# Side-chain replacements in a minibinder against a DUF86 domain-containing protein

The target is a DUF86 domain-containing protein from unclassified Betaproteobacteria. The site is a largely helical surface in its C-terminal half, mixing small, aliphatic and charged side chains. All structures and effects described here are computational predictions, and none has been tested in the laboratory.

Target sequence: MVDRDVVLRKSEAIEHHTSRLRDKMPVQAAALEANESLLNDVCFDLLQAVQACIDLAVHACTHEALGVPSSPSTAFALLANHGVIEAPLADRLSRAAGLRNIIVHRYTDLAASKLADAINAGLTDLDDFAAALRARAGTRHAQ

Starting binder: SPSFSDKDDSFSFFLLLAFLSIIKEAAASGSEEDSELAKEAEEWIKEHYSDEEIKEAEEYLESQ

Co-folded model of the target and the binder:
């Protein structure tokens, strides 16, 4: 059974970082290329939001006894297989974990315009995951 | 209604575009470091995206 306090804290972390990214929208690729501080802030918020999703998924897998995930992709798949999230969302979140590779391996110089496009296209999947796990912890979900 | 070529899966789609852009620019750079990073990007794409999704993203980049 998921720990309600962990779910609430991680969900709030996700939403905090996606909110900071939305406050910067629309993000222009030229601005990221010209302003290292802005690029670092954007990358930090993207990384923190995705990492909080991964941490929450792993927490849910272990506390719901769904298995011990060997990777972020496995964690999201386990949640989908047990009906915690829809399979298409799990697939998209597994792909979002690749964002760590872009940032950690310094791909940001090669990908700045596409990061801007990703932010401007919306961060809905990250917030949807936070909402799904909050609803599982017993938070009333508006229809 | 679902639309796979629509930007409704936008975050995932633009991440794929970012990985494909890295591969293309690394090939043009000729750097050994960029070639190794591009190989990691190719492996990630192959693991997490279908051939159809990759083809769609490549066609999108070509049309830009």
């Amino acid at each position: 059974m998921v720990d309600r306090d962990v779910v609430l804290r991680k969900s709030e972390a996700i939403e905090h970082h996606t909110s900071r990214l939305r406050d910067k929208m629309p993000v222009q690729a030229a601005a990221l290329e010209a302003n290292e501080s802005l690029l670092n802030d954007v990358c930090f918020d993207l990384l923190q939001a995705v990492q909080a999703c991964i941490d929450l998924a792993v927490h849910a897998c272990t506390h719901e006894a769904l298995g011990v995930p060997s990777s972020p992709s496995t964690a999201f798949a386990l949640l989908a297989n047990h009906g915690v999230i829809e399979a298409p969302l799990a697939d998209r979140l597994s792909r979002a974990a690749g964002l760590r590779n872009i940032i950690v391996h310094r791909y940001t110089d090669l990908a700045a315009s596409k990061l801007a496009d990703a932010i401007n296209a919306g961060l809905t999947d990250l917030d949807d995951f936070a909402a799904a796990l909050r609803a599982r912890a017993g938070t009333r979900h508006a229809q | 209604s679902p639309s796979f070529s629509d930007k409704d899966d936008s975050f995932s789609f633009f991440l794929l575009l970012a990985f494909l852009s890295i591969i293309k620019e690394a090939a043009a750079s000729g750097s050994e470091e960029d070639s190794e990073l591009a190989k990691e990007a190719e492996e990630w794409i192959k693991e997490h995206y279908s051939d159809e999704e990759i083809k769609e993203a490549e066609e999108y980049l070509e049309s830009q």

The binder has 64 residues, so higher numbers always denote the target; lower numbers denote the binder unless stated otherwise. Its first helix lies against Ala96, Leu99, Ile102 and Ala118, and its second and third helices approach Arg95. Each round modifies the best design so far, called the baseline, and is compared with it.

## The ends of the first helix

Round 1. Swapped into the baseline, Glu25→Pro is predicted to impair binding. Glu25 makes no lasting target contact, and the proline variant cannot be placed reliably. Proline lacks a backbone NH and may disturb the helix here.

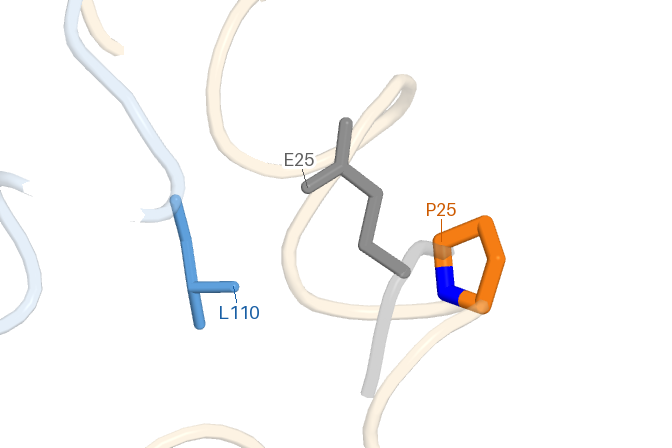
Glu25→Pro near target Leu110, overlaid on the earlier pose, with the old side chain gray, the new one orange and target residues blue. These views use one predicted model apiece and draw its polar contacts as dashes; a bond that most other predictions lack is treated as absent in the text.

Round 2. The model suggests that Glu25→Lys leaves affinity much higher than before. Where glutamate had no steady partner, lysine forms a salt bridge with Asp109, and Phe14 gains contact with Leu110. A positive charge plausibly suits this acidic neighbor better. Lys25 enters the baseline.

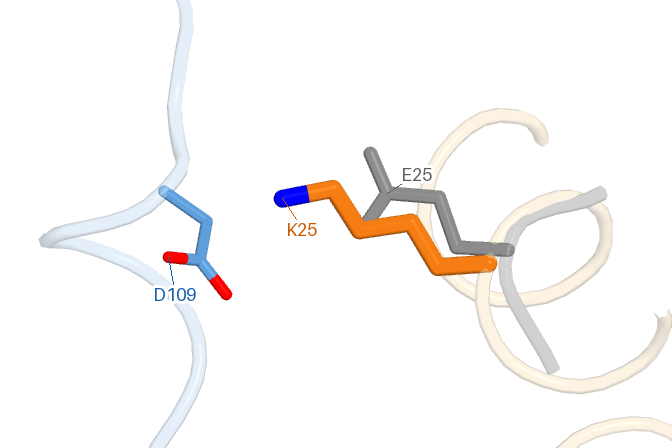
Glu25→Lys beside target Asp109, with the old binder overlaid on the new pose.

Round 3. Relative to the baseline, Ser10→Leu with Ser12→Gln makes a poorer predicted binder. Ser10 grazes Asp117, Ala118 and Ala121, whereas leucine brushes only Ala121. Gln12 trades serine's hydrogen bond to Arg95 for one to the Arg92 backbone and lies against both arginines. The binder shifts, separating Phe11 from target Leu46 and Ala96, which may outweigh the new contacts.

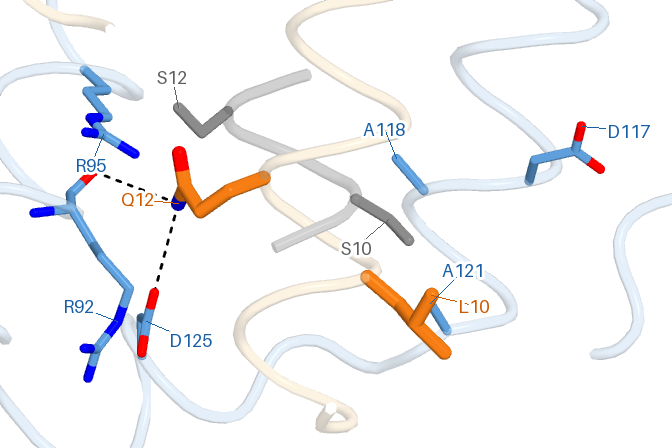
Ser10→Leu and Ser12→Gln with target Arg92, Arg95, Asp117, Ala118 and Ala121.

## The central hydrophobic face and Arg95

Round 4. With Leu15→Met and Glu53→Gln, the modelled complex seems far more loosely bound. Leu15 normally rests on Ala96, Leu99 and Ile102, while Glu53 pairs with Arg95. The variant has no dependable pose, and the effect of a more flexible hydrophobic side chain cannot be separated from that of the lost charge.

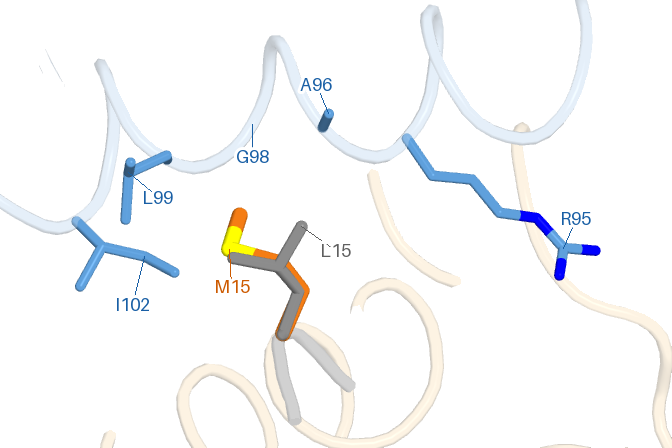
Leu15→Met near target Ala96, Leu99 and Ile102, overlaid on the earlier pose.

Round 5. Introducing Ser10→Trp and Phe14→Leu greatly weakens predicted binding. Ser10 is peripheral, but Phe14 covers Leu110, Lys114, Leu115 and Ala118. No convincing complex emerges. Either the added bulk at position 10 or the missing ring at 14 could be responsible.

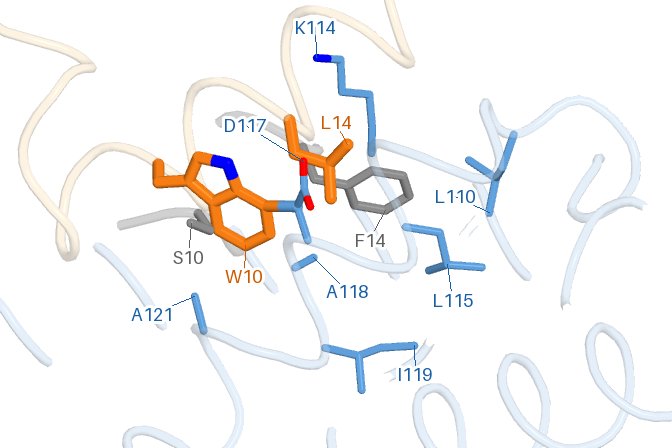
Ser10→Trp and Phe14→Leu with target Leu110, Lys114, Leu115, Ala118 and Ala121.

Round 6. For Leu15→Ile with Glu53→Arg, computed affinity is far lower. Ile15 keeps Ala96 and Leu99 but exchanges Ile102 for Arg95, and Arg53 forfeits the salt bridge. In the shifted pose, Phe14 leaves Leu110 and Lys114. Branching close to the backbone at 15, or repulsion between Arg53 and Arg95, may contribute.

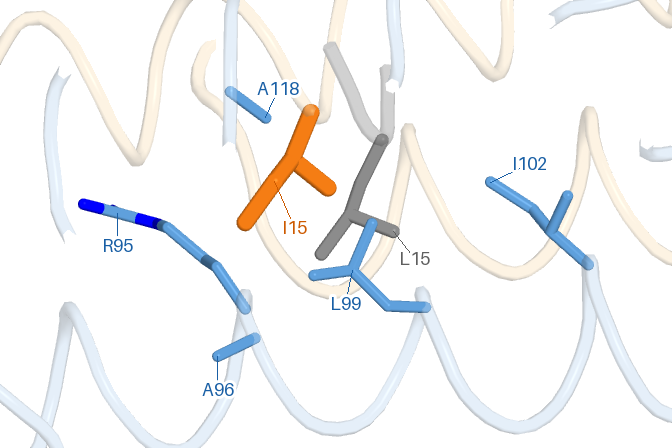
Leu15→Ile with target Arg95, Ala96, Leu99 and Ile102.

Round 7. Placed in the baseline, His48→Arg is expected to impair binding severely. His48 hydrogen-bonds to Ser73, touches Ser94 and makes a backbone hydrogen bond with Arg95. The arginine variant yields no trustworthy arrangement, perhaps because a long cation fits poorly in this polar niche beside Arg95.

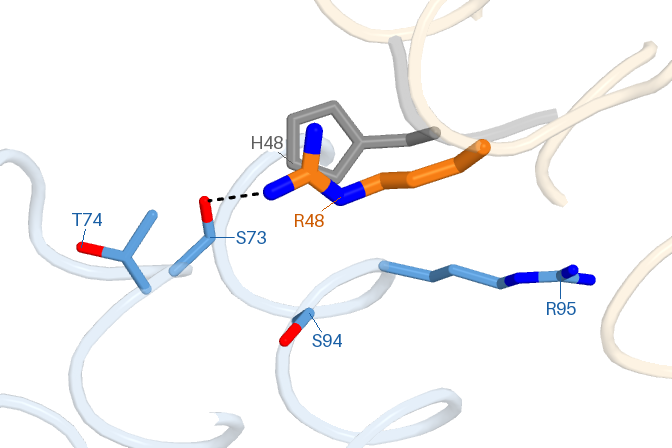
His48→Arg with target Ser73, Ser94 and Arg95.

Round 8. The model suggests that Ala18→Pro with Ile22→Val leaves affinity about where it was. Position 18 moves from Ile102 to Leu99, Lys114 and Leu115, while position 22 keeps Ile102 but loses Arg106. Gains and losses in the altered pose may cancel, and even a helical proline is tolerated here. The baseline stays unchanged.

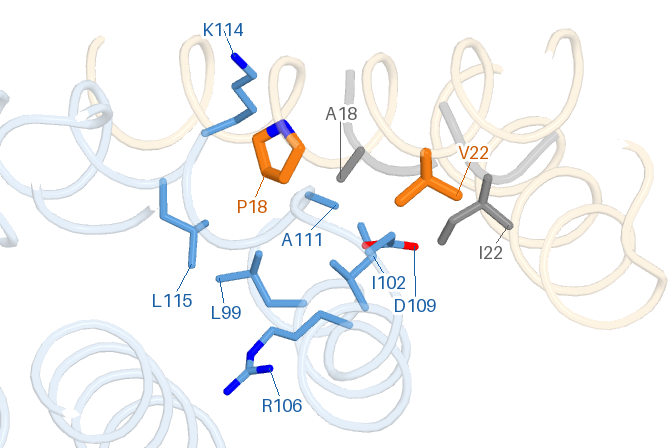
Ala18→Pro and Ile22→Val with target Leu99, Ile102, Arg106, Lys114 and Leu115.

Round 9. Compared with the baseline, Phe14→Val makes a much poorer predicted binder. The ring spanning Leu110, Lys114, Leu115 and Ala118 is gone, and the variant's placement is uncertain. This baseline may depend on that coverage; valine is also a poor helix former.

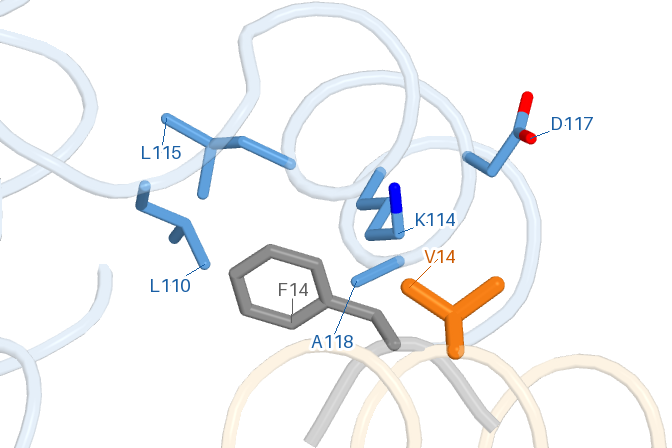
Phe14→Val with target Leu110, Lys114, Leu115 and Ala118.

Round 10. With Glu53→Met, the modelled complex seems about as tightly bound. Methionine gives up the Arg95 salt bridge and finds no other partner, while a shift brings Phe11 onto Gly122 and Phe14 onto Asp117 and Ala121. The bridge thus appears dispensable, casting suspicion on the Leu15 replacements in rounds 4 and 6 without isolating them. Glu53 is retained.

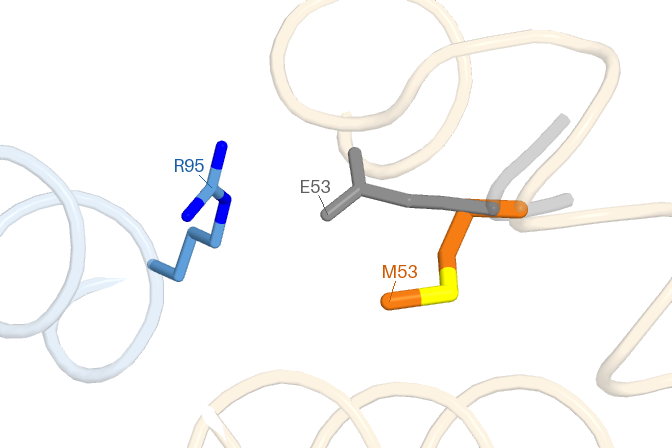
Glu53→Met near target Arg95.

## The target loop and the surface around Lys114

Round 11. Replacing Leu37→Phe in the second helix weakens predicted binding. Leucine touches His105, whereas phenylalanine lies on Ile102 and Arg106. The binder moves, with Phe11 leaving target Leu46 and Phe14 leaving Leu110 and Lys114. The larger ring may be awkward against this loop, although the neutral round 10 loses those contacts too.

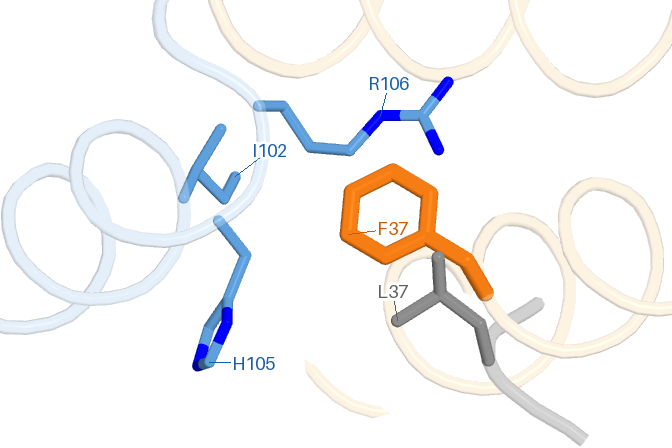
Leu37→Phe with target Ile102, His105 and Arg106.

Round 12. For Phe4→Tyr with Leu37→Phe, computed affinity is lower. Phe4 only skims Arg95, and tyrosine makes no persistent contact. Phe37 again moves to Ile102 and Arg106, so the result resembles round 11, with no evident rescue by the added hydroxyl.

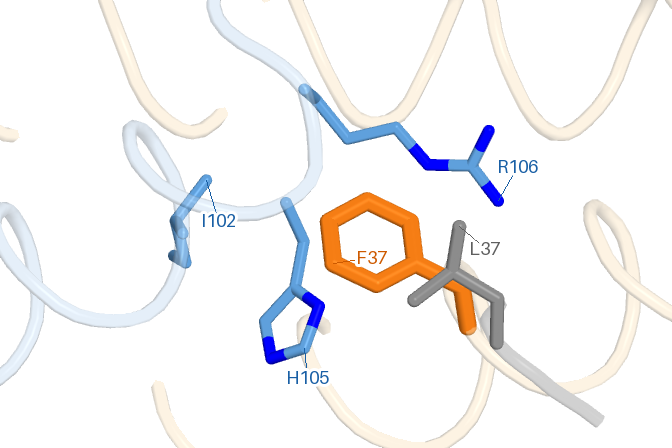
Leu37→Phe, from the variant also carrying Phe4→Tyr, with target Ile102, His105 and Arg106.

Round 13. Swapped into the baseline, Leu17→Lys is predicted to impair binding sharply. Leu17 leans on Lys114, and the variant has no well-defined binding mode. Exchanging nonpolar packing for a like charge beside that lysine is a plausible cause.

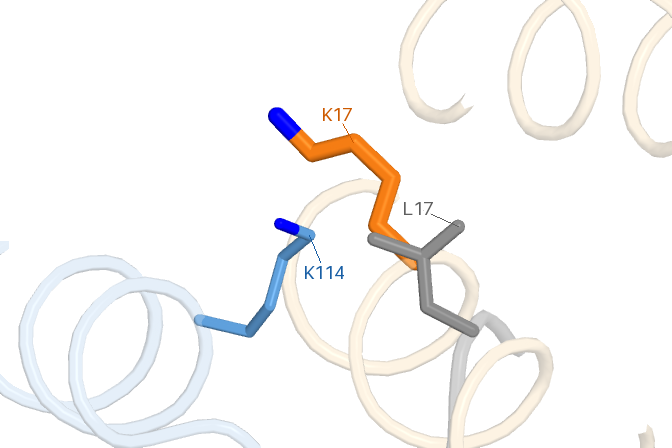
Leu17→Lys beside target Lys114.

Round 14. The model suggests that Ala18→Leu with Gln64→Glu leaves affinity much higher than before. Ala18 touches Ile102, whereas leucine reaches Lys114 and Leu115. The previously unengaged C-terminal position now forms a salt bridge with Lys114. As the pose shifts, Phe11 gains Ala121, Gly122 and Asp125, and Phe14 leaves Leu110 and Lys114. Both hydrophobic filling and charge pairing may help, and both replacements join the baseline.

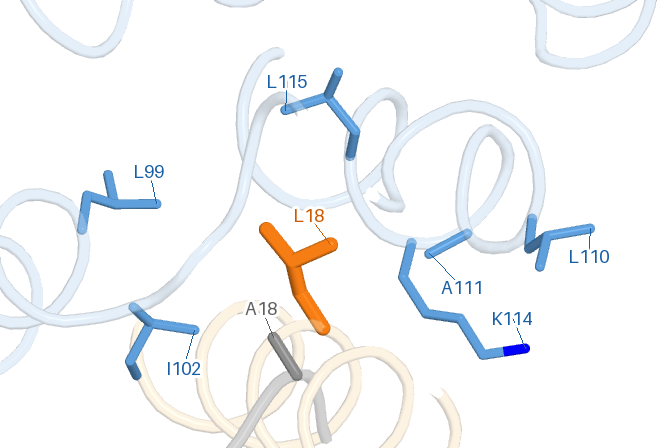
Ala18→Leu with target Ile102, Lys114 and Leu115.

## The aromatic positions and their surroundings

Round 15. Relative to the baseline, Phe14→Ala with Phe19→Tyr makes a better predicted binder. Ala14 keeps Asp117 and Ala118, losing Ala121. Tyr19 preserves the packing on Gly98, Leu99 and Ile102 and adds hydrogen bonds to the backbone of Arg95, Ala96 and Leu99. Those bonds are a plausible benefit, though neither replacement is isolated. In contrast to round 9, Leu18 now covers Lys114 and Leu115, which may make the ring at 14 expendable. Both are carried forward.

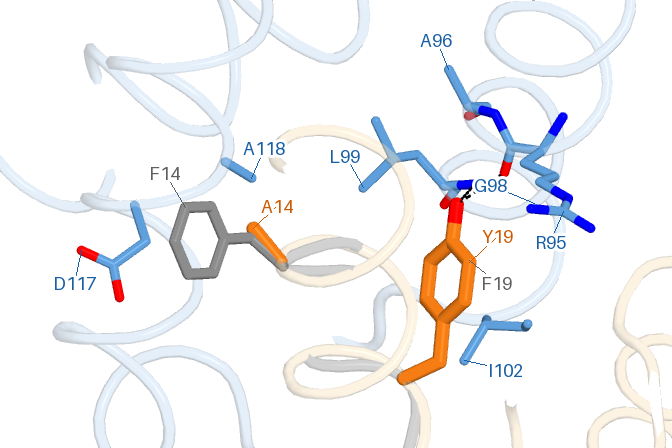
Phe14→Ala and Phe19→Tyr with target Arg95, Ala96, Leu99, Ile102, Asp117 and Ala118.

Round 16. With Tyr49→Met and Glu53→Asp, the modelled complex seems far more loosely bound. Tyr49 lies against Arg95 and Glu53 pairs with it, but the variant cannot be positioned with confidence. Aromatic rings suit arginine, and round 10 makes the lost tyrosine the likelier cause, although that round used an earlier baseline.

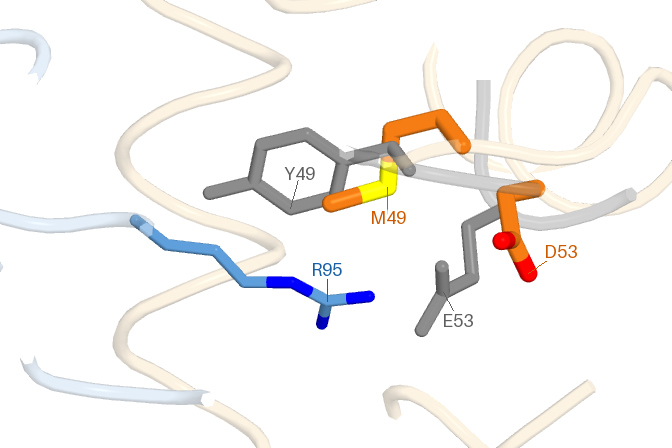
Tyr49→Met and Glu53→Asp near target Arg95, overlaid on the earlier pose.

Round 17. Introducing Phe11→Val greatly weakens predicted binding. Phe11 stretches across Ala96, Ala118, Ala121, Gly122 and Asp125, and without it no reliable complex forms in the model. These mostly small residues probably leave a hollow that valine cannot fill.

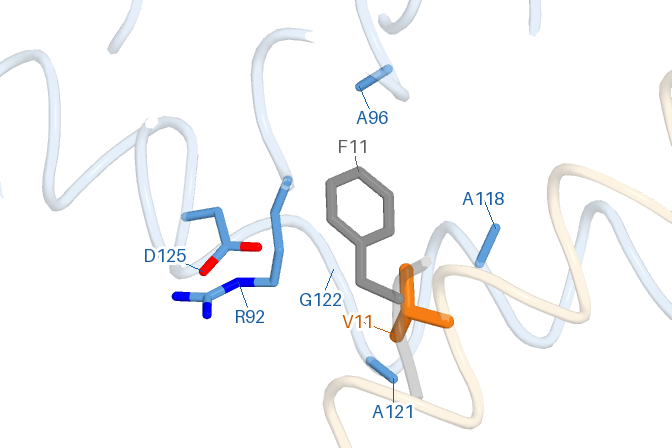
Phe11→Val with target Ala96, Ala118, Ala121, Gly122 and Asp125.

Round 18. For Ser12→His, computed affinity is lower. Serine just reaches Arg92 and Arg95; histidine presses against both and hydrogen-bonds to Asp125. However, Phe11 loses Gly122 and Asp125, and Asp8, while gaining a salt bridge with Arg92, approaches the like-charged Asp125. As in round 3, a larger residue at 12 may compromise neighboring packing.

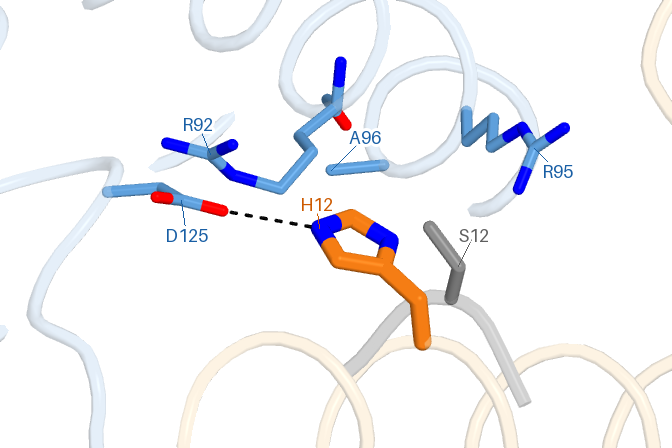
Ser12→His with target Arg92, Arg95 and Asp125.

Round 19. Placed in the baseline, Tyr19→Lys is expected to impair binding strongly. Lysine still touches Gly98, Leu99 and Ile102 and bonds to the Arg95 backbone, but the bonds to Ala96 and Leu99 disappear. A flexible, charged chain probably substitutes poorly for a ring on this nonpolar patch.

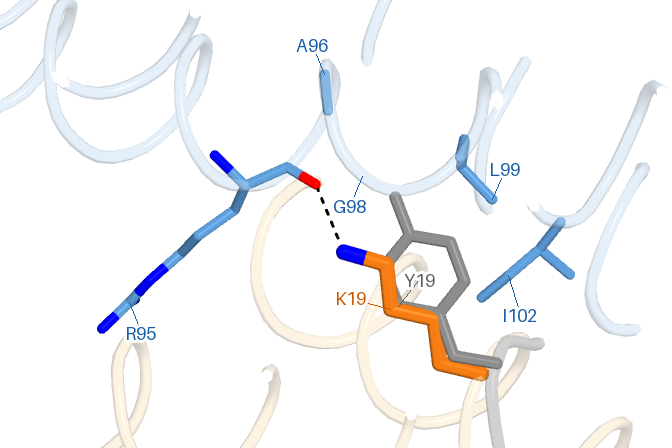
Tyr19→Lys with target Arg95, Ala96, Gly98, Leu99 and Ile102.

## The complete interface

The best design is that of round 15, carrying Phe14→Ala, Ala18→Leu, Phe19→Tyr, Glu25→Lys and Gln64→Glu. Its interface is confidently modelled, and it is predicted to bind far better than the starting design.

Final binder: SPSFSDKDDSFSFALLLLYLSIIKKAAASGSEEDSELAKEAEEWIKEHYSDEEIKEAEEYLESE

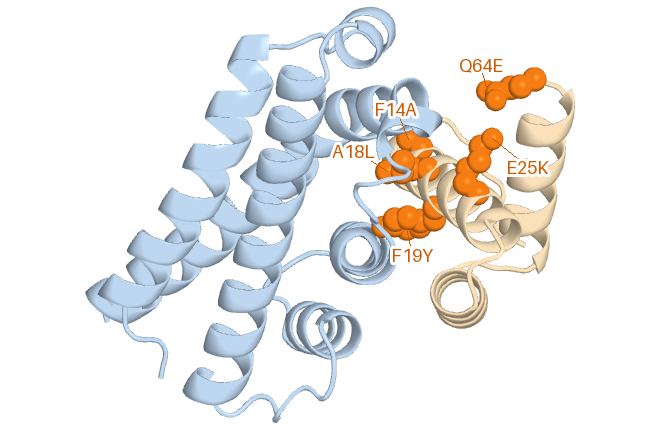
The final complex, with the target pale blue, the binder pale orange and side chains that differ from the start as orange spheres.

The predictions favor a hydrophobic face on the first helix: a large ring at 11 over the small residues around Ala118 and Gly122, leucine at 15 against Ala96 and Leu99, and leucine at 18 against Lys114 and Leu115. Tyrosine at 19 combines packing with hydrogen bonds to the target backbone. Alanine suffices at 14 in the presence of Leu18 and Tyr19.

Around this core, they favor Lys25, which first pairs with Asp109 and finally rests on Tyr107 and Leu110, and an acidic residue at 64 facing Lys114. His48 and Tyr49 appear worth keeping beside Arg95, together with Trp44, which is never varied. The Glu53 salt bridge seems optional.

The predictions disfavor positive charge at 17, 19 and 48, valine at 11 or in place of Phe14, proline at 25, and enlargement of Ser12 or Leu37. Added contacts at the rim appear to be of little value when they disturb the central packing.